Q: The target is a bacterial winged helix-turn-helix domain-containing protein, with this sequence: MAVPTYDLFIEPVLRYLAAHPEGVSAKDAHEAAADVLCVSDEDRQELLPSGAQLIYKNRAGWAHDRLKRAGLSSSPRRGTWKILRRDLIL

The starting design is an 87-residue minibinder: VEITDAELRRKLRQLRRAERRGGRAFRRQVARNLAEIDRKLADASLATKRRAFDRYLKVISQVLAEADRRNPPPDVEGPLPSGAAND

Backbone model:
């Protein structure tokens, strides 16, 4: 099956950040979201048409960007994603 | 004691309205809704609290996904706006 659209990556990324309130590497978040969405090893090798990046990583990144624009997360440094709201850490 | 479906539908509507107003309004509504859940479930088991949190995270995610239909995301190609999404 194909890689899910980026909107489907929003929930698993949010949940992963909420579960690791200290912050996570972007790489770990990509893998956790792909695992939740059952993205196959074959689909995780699929590149953007430009060849610049793997599709599943690109889509997870756009999902995190959406969370940042919503004020729920941040990128405190390159390659690190962190939940912004302590009240989302139950 | 649990958060009911009717309560979650009300919170969904509140988040939809807040999202249209902007990110600050959205964040404030998220916090308000969480405080309400926390107060209602103050004496509930950890499992019940986690279940309510899980259900509310789905509500948050649903509102954000719906907003994409009104303001479609960029093409999956190209750099991310922040430029810091990977490694």
């Amino acid at each position: 099956m194909a890689v899910p659209t980026y909107d489907l990556f929003i929930e698993p990324v949010l949940r992963y950040l909420a579960a690791h309130p200290e912050g996570v590497s972007a790489k770990d978040a990509h893998e956790a979201a792909a695992d939740v969405l059952c993205v196959s090893d074959e689909d995780r090798q699929e590149l953007l048409p430009s060849g610049a990046q793997l599709i599943y990583k690109n889509r997870a990144g756009w999902a995190h960007d959406r969370l940042k624009r919503a004020g729920l997360s941040s990128s405190p440094r390159r390659g690190t994603w962190k939940i912004l709201r302590r009240d989302l850490i139950l | 004691v649990e958060i009911t479906d009717a309560e979650l539908r009300r919170k969904l509507r509140q988040l939809r309205r807040a999202e249209r107003r902007g990110g600050r309004a959205f964040r404030r509504q998220v916090a308000r809704n969480l405080a309400e859940i926390d107060r209602k479930l103050a004496d509930a088991s950890l499992a019940t609290k986690r279940r309510a949190f899980d259900r509310y995270l789905k509500v948050i995610s649903q509102v954000l996904a719906e907003a994409d239909r009104r303001n479609p995301p960029p093409d999956v190609e190209g750099p991310l706006p922040s430029g810091a999404a990977n490694d």

How does it sit on the target?

A: Binder helix 3 lays Leu57, Ile60 and Leu64 across target Leu14, Ile10 and Ala70, while helix 2 adds Phe26 against target Ala70 and Leu72. Binder Glu19 and Asp68 form salt bridges with target Arg66, and the tail loop reaches target Trp62. All structures and outcomes here are computed, with nothing measured in a lab.

Q: Binder Arg50 grazes target Leu90, Pro74 has no steady partner, and Glu77 rests against target Leu48. Does R50V+P74W+E77R make the binder stick better?

A: No, predicted binding worsens, so the start remains the reference, the design that changes build on. Val50 and Trp74 find no lasting contact, and Arg77 only brushes target Leu48. Reduced packing may contribute.

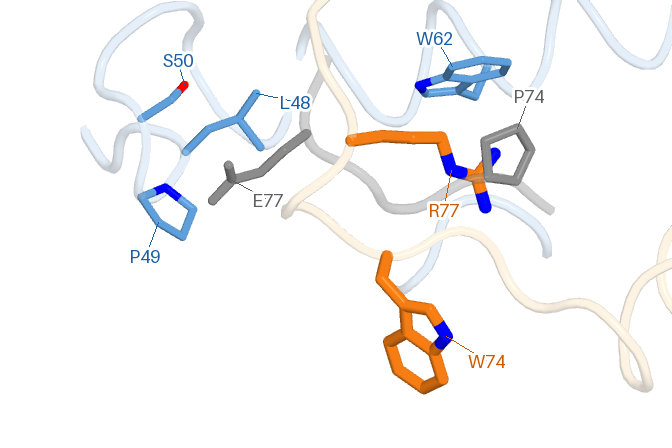
E77R and P74W are shown with target Leu48 and Trp62, old side chains in gray, new ones in orange and target residues in blue. In every panel, a dashed line is a polar contact in that particular model; some don't hold up in repeat predictions, and the text doesn't count them.

Q: Binder Asp54 forms a salt bridge with target Arg15, Gly78 skims target Asn58 and Trp62, and Gly83 grazes target Arg78. Does D54E+G78L+G83W outperform the reference?

A: No, it is predicted to underperform. Leu78 settles against target Gly61 and Trp62, and Trp83 against target Arg78, but Glu54 lacks the salt bridge. Binder Leu80 and Pro81 also leave target Trp62, so the new packing may cost more than it supplies.

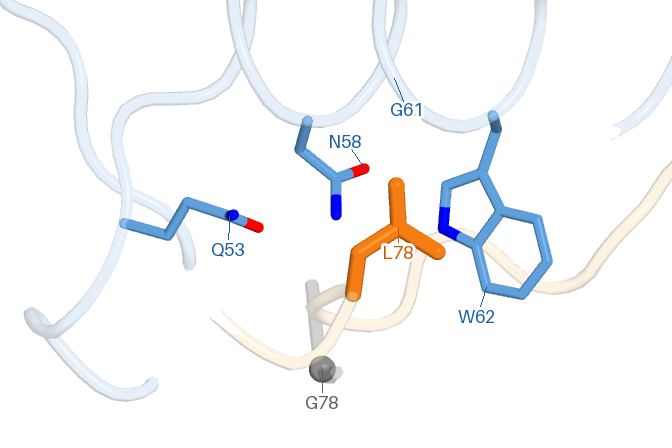
G78L is shown with target Gly61 and Trp62, the old binder laid onto the new pose.

Q: Binder Pro81 lies against target Trp62, and Ala84 brushes target Arg78 and Trp81. Would P81T+A84R raise or lower binding?

A: Neither; predicted binding is about level, and the reference stays. Thr81 just reaches target Gln53, and Arg84 holds nothing steadily. Binder Pro79 now meets target Trp62, perhaps compensating.

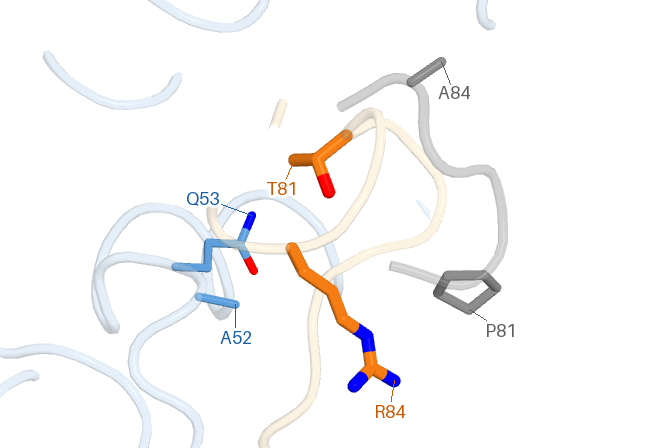
P81T and A84R appear with target Ala52 and Gln53, the old binder overlaid.

Q: Binder Asp54 pairs with target Arg15, Glu77 touches target Leu48, and Leu80 covers target Gly61 and Trp62. How does D54S+E77N+L80P compare?

A: It is predicted to bind far better and becomes the reference. Ser54 hydrogen-bonds to target Arg15. Asn77 fits against target Leu48 and Pro49 and hydrogen-bonds to target Arg59, while Pro80 keeps leucine's partners and adds target Asp65. Proline restricts the backbone and may steady the loop, though the three changes cannot be credited separately.

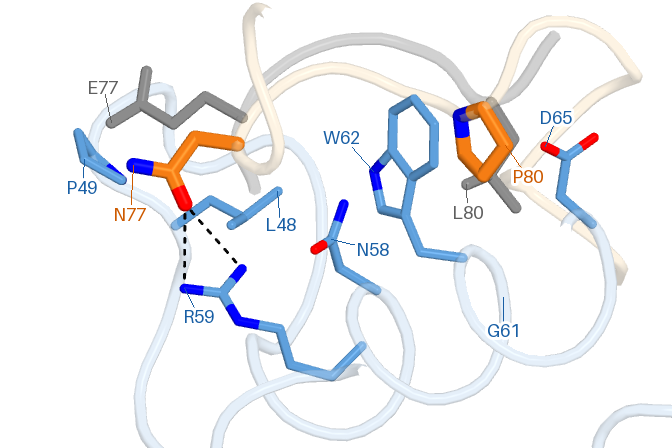
E77N and L80P are shown with target Leu48, Arg59, Trp62 and Asp65.

Q: Binder Leu57 contacts target Leu14, Arg15 and Leu90, and Ile60 shares target Leu14. Before I order L57K+I60V, does it hurt binding?

A: Yes, predicted binding suffers greatly. Lys57 retains only target Leu14, and Val60 merely grazes target Leu72. Adding charge and shortening a side chain probably both suit this hydrophobic patch poorly.

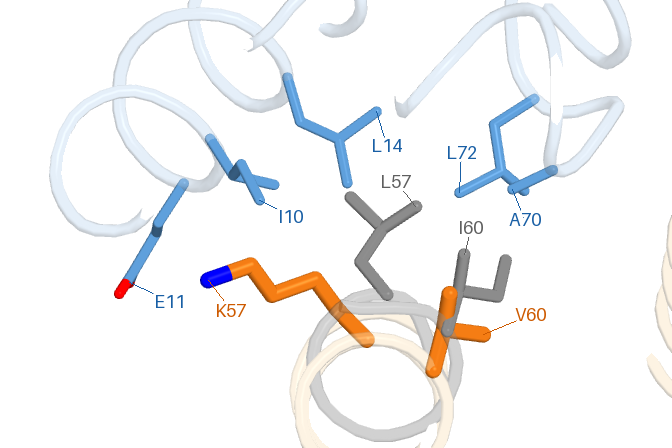
L57K and I60V appear with target Leu14 and Leu72, the old binder overlaid.

Q: Binder Lys58 forms a salt bridge with target Glu11, Pro73 sits against target Tyr6 and Trp62, and Asp75 skims that tryptophan. How does K58E+P73N+D75E affect the favourability of binding?

A: It drops sharply in the prediction. Glu75 gains packing with target Trp62, but Glu58 and Asn73 keep only faint contacts. Likely costs are an acid facing target Glu11 and the loss of proline against aromatic rings.

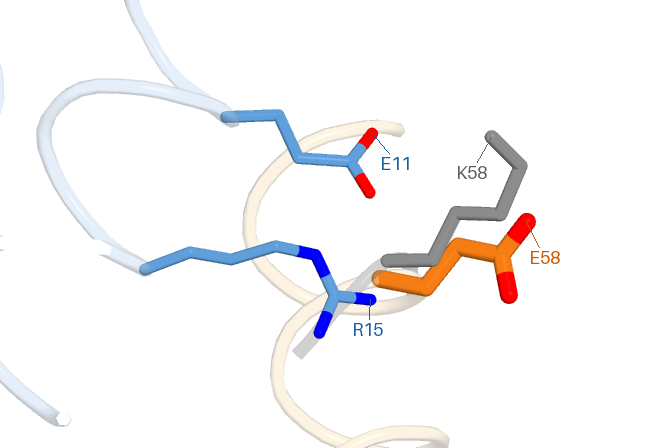
K58E is shown with target Glu11 and Arg15.

Q: Binder Asn77 hydrogen-bonds to target Arg59, and Ser82 to target Asp65 and Lys68. Does N77E+S82E improve binding?

A: No, modelled binding is much worse. Glu77 switches to target Ser50, and binder Val76 loses several contacts. Glu82 sits near target Asp65, where like charges probably repel.

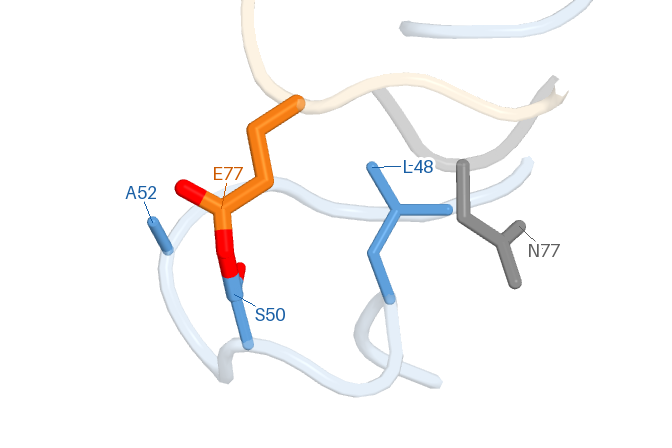
N77E appears with target Leu48 and Ser50, the old binder overlaid.

Q: Binder Phe26 touches target Ala70 and Leu72, Leu64 nestles among target Ile10, Arg66 and Ala70, and Asp75 grazes target Trp62. Is it fair to say F26K+L64I+D75T beats the reference?

A: No, it is predicted to fall far short. The binder cannot be placed reliably, so new contacts offer no explanation. Disturbing two hydrophobic anchors is one possibility.

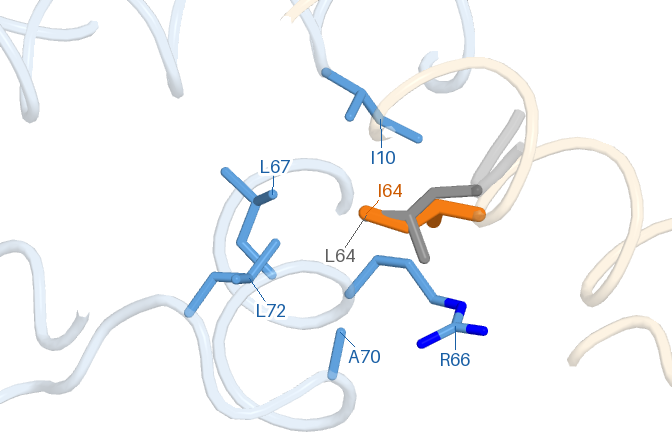
L64I is shown with target Ile10, Arg66 and Ala70.

Q: Binder Ser61 lies against target Glu11, Phe26 against target Ala70 and Leu72, and Pro73 against target Tyr6 and Trp62. Would F26I+S61F+P73Y raise or lower binding?

A: Lower it greatly, by the prediction. The pose shifts, with Phe61 among target Ile10, Arg66, Leu67 and Ala70, Ile26 on target Arg69, and Tyr73 unengaged. Binder Glu19 loses its salt bridge. The original arrangement may lack room for a ring at 61.

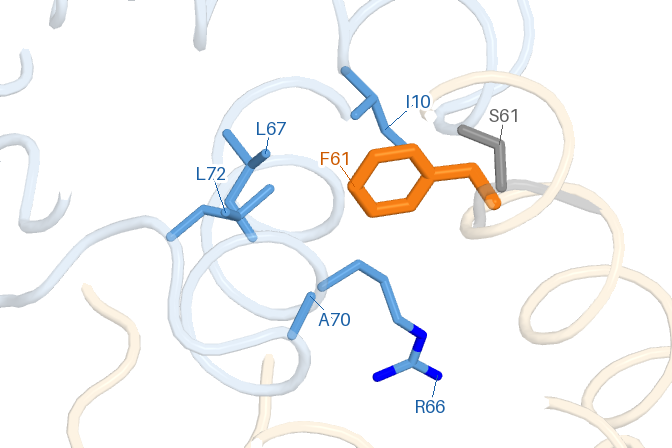
S61F appears with target Ile10, Leu67 and Ala70, the old binder overlaid.

Q: Binder Glu19 pairs with target Arg66, which Leu64 also touches along with target Ile10 and Ala70. How does E19D+L64V compare?

A: It is expected to bind worse. Asp19 makes no steady contact, and Val64 misses target Ala70. Both keep their chemistry but are shorter, suggesting that reach matters.

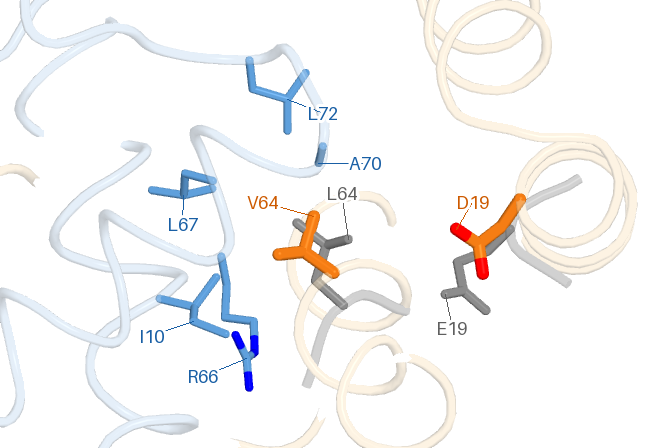
E19D and L64V are shown with target Ile10, Arg66 and Ala70.

Q: F26A+S61Y replaces the binder's ring on target Ala70 and Leu72 and its serine beside target Glu11. Does that hurt?

A: Yes, computed binding suffers badly. Ala26 loses touch with the target. Tyr61 meets target Ile10 and Glu11, but binder Lys58 and Ile60 lose packing. The design probably removes one anchor while crowding others.

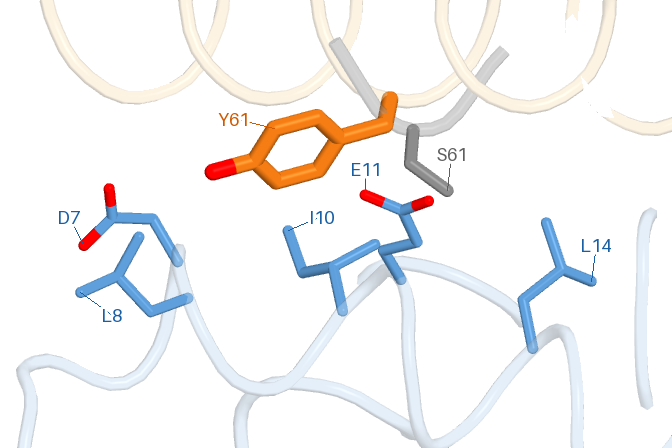
S61Y is shown with target Ile10, Glu11 and Leu14.

Q: Binder Val76 and Gly78 make backbone hydrogen bonds with target Asn58 and Trp62, and the valine also contacts target Tyr6 and Arg59. What does V76P+G78E do to the favourability of binding?

A: It is predicted to go down. Pro76 keeps the hydrogen bonds but loses the packing, Glu78 bonds only to target Trp62, and binder Asn77 releases target Arg59. This stretch may need valine's shape and glycine's flexibility.

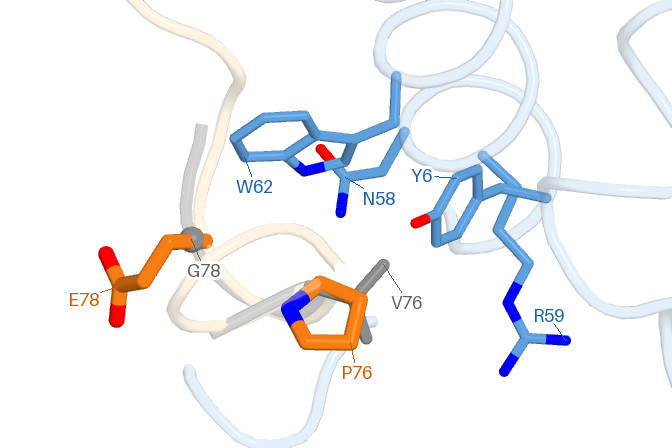
V76P and G78E appear with target Tyr6, Asn58, Arg59 and Trp62.

Q: Binder Ile60 touches target Leu14, and Ser61 target Glu11. Binder Asp68 hydrogen-bonds to target Tyr6 and pairs with target Arg66 and Arg69. Does I60R+S61F+D68I stick better?

A: No, predicted binding is worse. In a shifted pose, Arg60 reaches target Asp87 and Leu88, Phe61 lies around target Leu14, and Ile68 meets target Ile10, Arg66 and Leu67. These contacts apparently cannot replace the lost polar network.

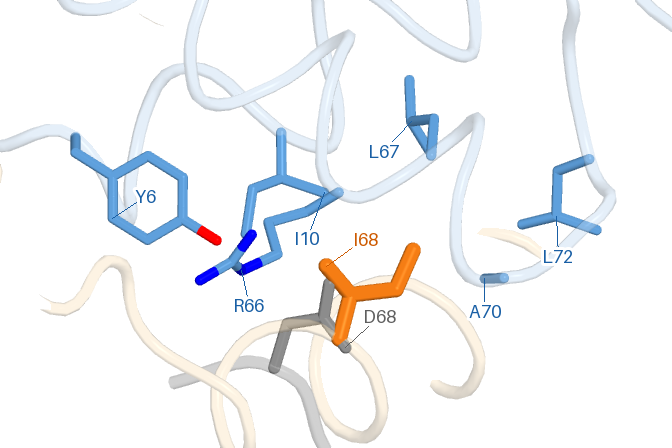
D68I appears with target Tyr6, Ile10 and Arg66, the old binder overlaid.

Q: Binder Leu64 contacts target Ile10, Arg66 and Ala70, while Asn77 engages target Leu48, Pro49 and Arg59. Does L64V+N77L outperform the reference?

A: No, it is predicted to underperform by a wide margin. Val64 again misses target Ala70, and Leu77 moves to target Asn58 and Trp62. Leucine's side chain cannot hydrogen-bond, which may compound the thinner helix packing.

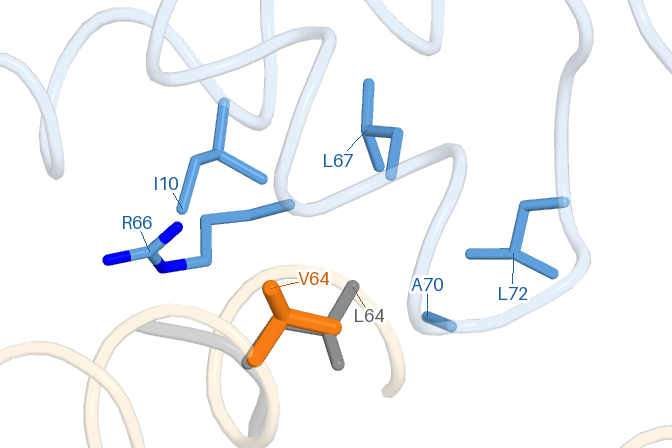
L64V is shown with target Ile10, Arg66 and Ala70.

Q: Binder Leu57 rests on target Leu14, Arg15 and Leu90, and Ala67 brushes target Arg66. Would L57I+A67G raise or lower binding?

A: Raise it, according to the prediction, making this the reference. Ile57 keeps the same partners, and Gly67 has no steady one. Binder Ile60 gains target Leu88 as binder Phe53 leaves it. Hydrophobic repacking may help, but the contacts do not clearly explain the gain.

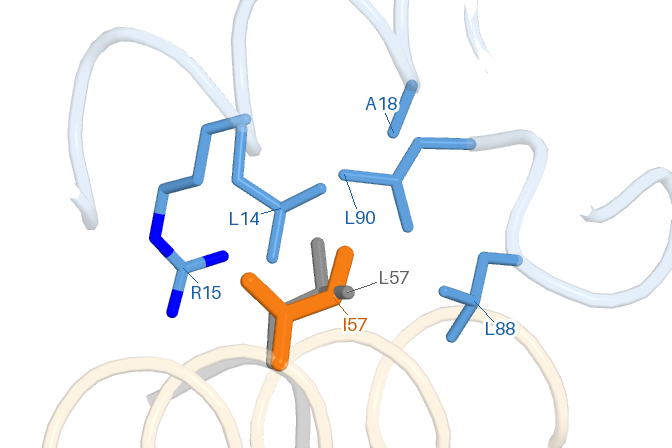
L57I is shown with target Leu14, Arg15, Leu88 and Leu90.

Q: Binder Gly78 makes backbone hydrogen bonds with target Asn58 and Trp62, and Pro81 lies on target Trp62 and Asp65. How does G78L+P81K compare?

A: It is predicted to bind far worse. Leu78 keeps only the bond to target Trp62, Lys81 has no stable partner, and binder Ser54 and Ile57 lose contacts with target Arg15. Disturbing the loop may unsettle the helix too.

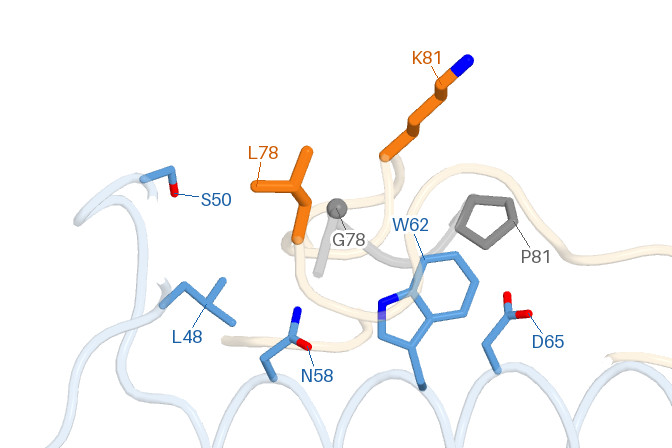
G78L and P81K appear with target Asn58, Trp62 and Asp65.

Q: Binder Leu64 sits among target Ile10, Arg66 and Ala70. Binder Arg69 pairs with target Asp7, and Asn77 bonds to target Arg59. Before I order L64N+R69E+N77S, does it hurt?

A: Yes, modelled binding suffers severely, and the pose shifts. Asn64 retains only target Arg66, Glu69 loses the salt bridge, and Ser77 just grazes target Leu48. Polarity in a hydrophobic site, reversed charge and shorter reach could each contribute.

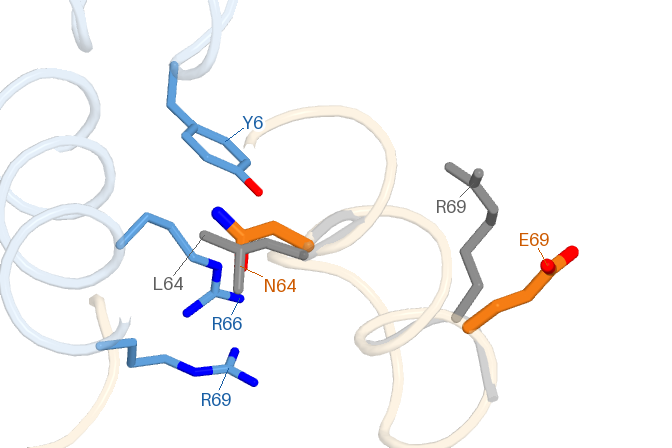
L64N and R69E appear with target Tyr6, Arg66 and Arg69, the old binder overlaid.

Q: Binder Pro81 contacts target Trp62 and Asp65, while Ala85 has no steady partner. How does P81I+A85I affect the favourability of binding?

A: It falls steeply in the prediction. Ile81 keeps only target Trp62, Ile85 stays unengaged, and binder Val76 and Asn77 lose target Arg59. Proline may organise this version of the loop, although the earlier loop tolerates threonine there.

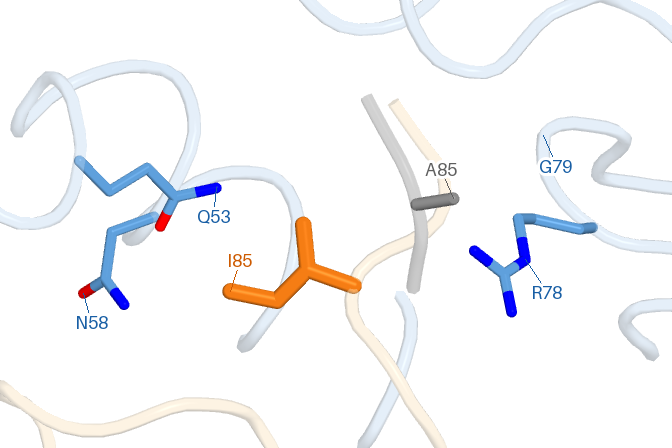
A85I is shown with target Gln53, Asn58 and Arg78.

Q: Which design ranks best overall?

A: The one carrying D54S+L57I+A67G+E77N+L80P, predicted to bind far better than the start, with a confidently modelled interface: VEITDAELRRKLRQLRRAERRGGRAFRRQVARNLAEIDRKLADASLATKRRAFSRYIKVISQVLAEGDRRNPPPDVNGPPPSGAAND

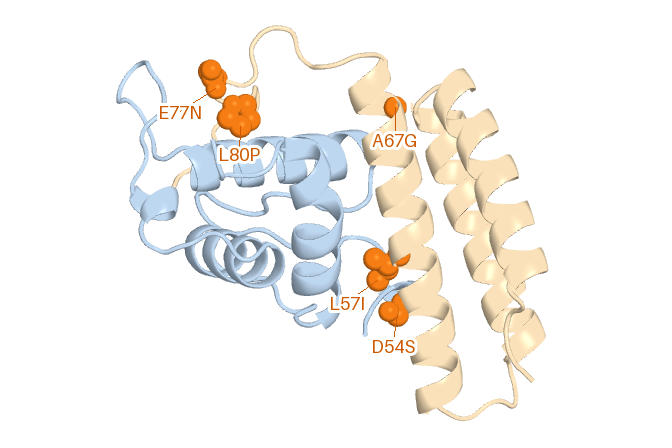
The whole complex shows the target in pale blue and the binder in pale orange, with side chains that differ from the start as orange spheres.

Q: What does this target want from a binder?

A: Since changes come in groups, individual roles are inferred. The predictions favour hydrophobic binder residues Phe26, Ile57, Ile60 and Leu64 over target Ile10, Leu14, Ala70 and Leu88. Around them they favour complementary charges: binder Glu19 and Asp68 for target Arg66, Lys58 for target Glu11, and binder Arg69 for target Asp7. Small serines suit binder positions 54 and 61.

In the binder's loop, they favour Pro73, Val76, Gly78, Pro80 and Pro81 around target Trp62, with Asn77 hydrogen-bonding to target Arg59. They disfavour designs with aromatic bulk at 61, shortened or polar hydrophobic anchors, larger residues at 78, or acids at 58, 69 and 82, near the target's own acidic side chains.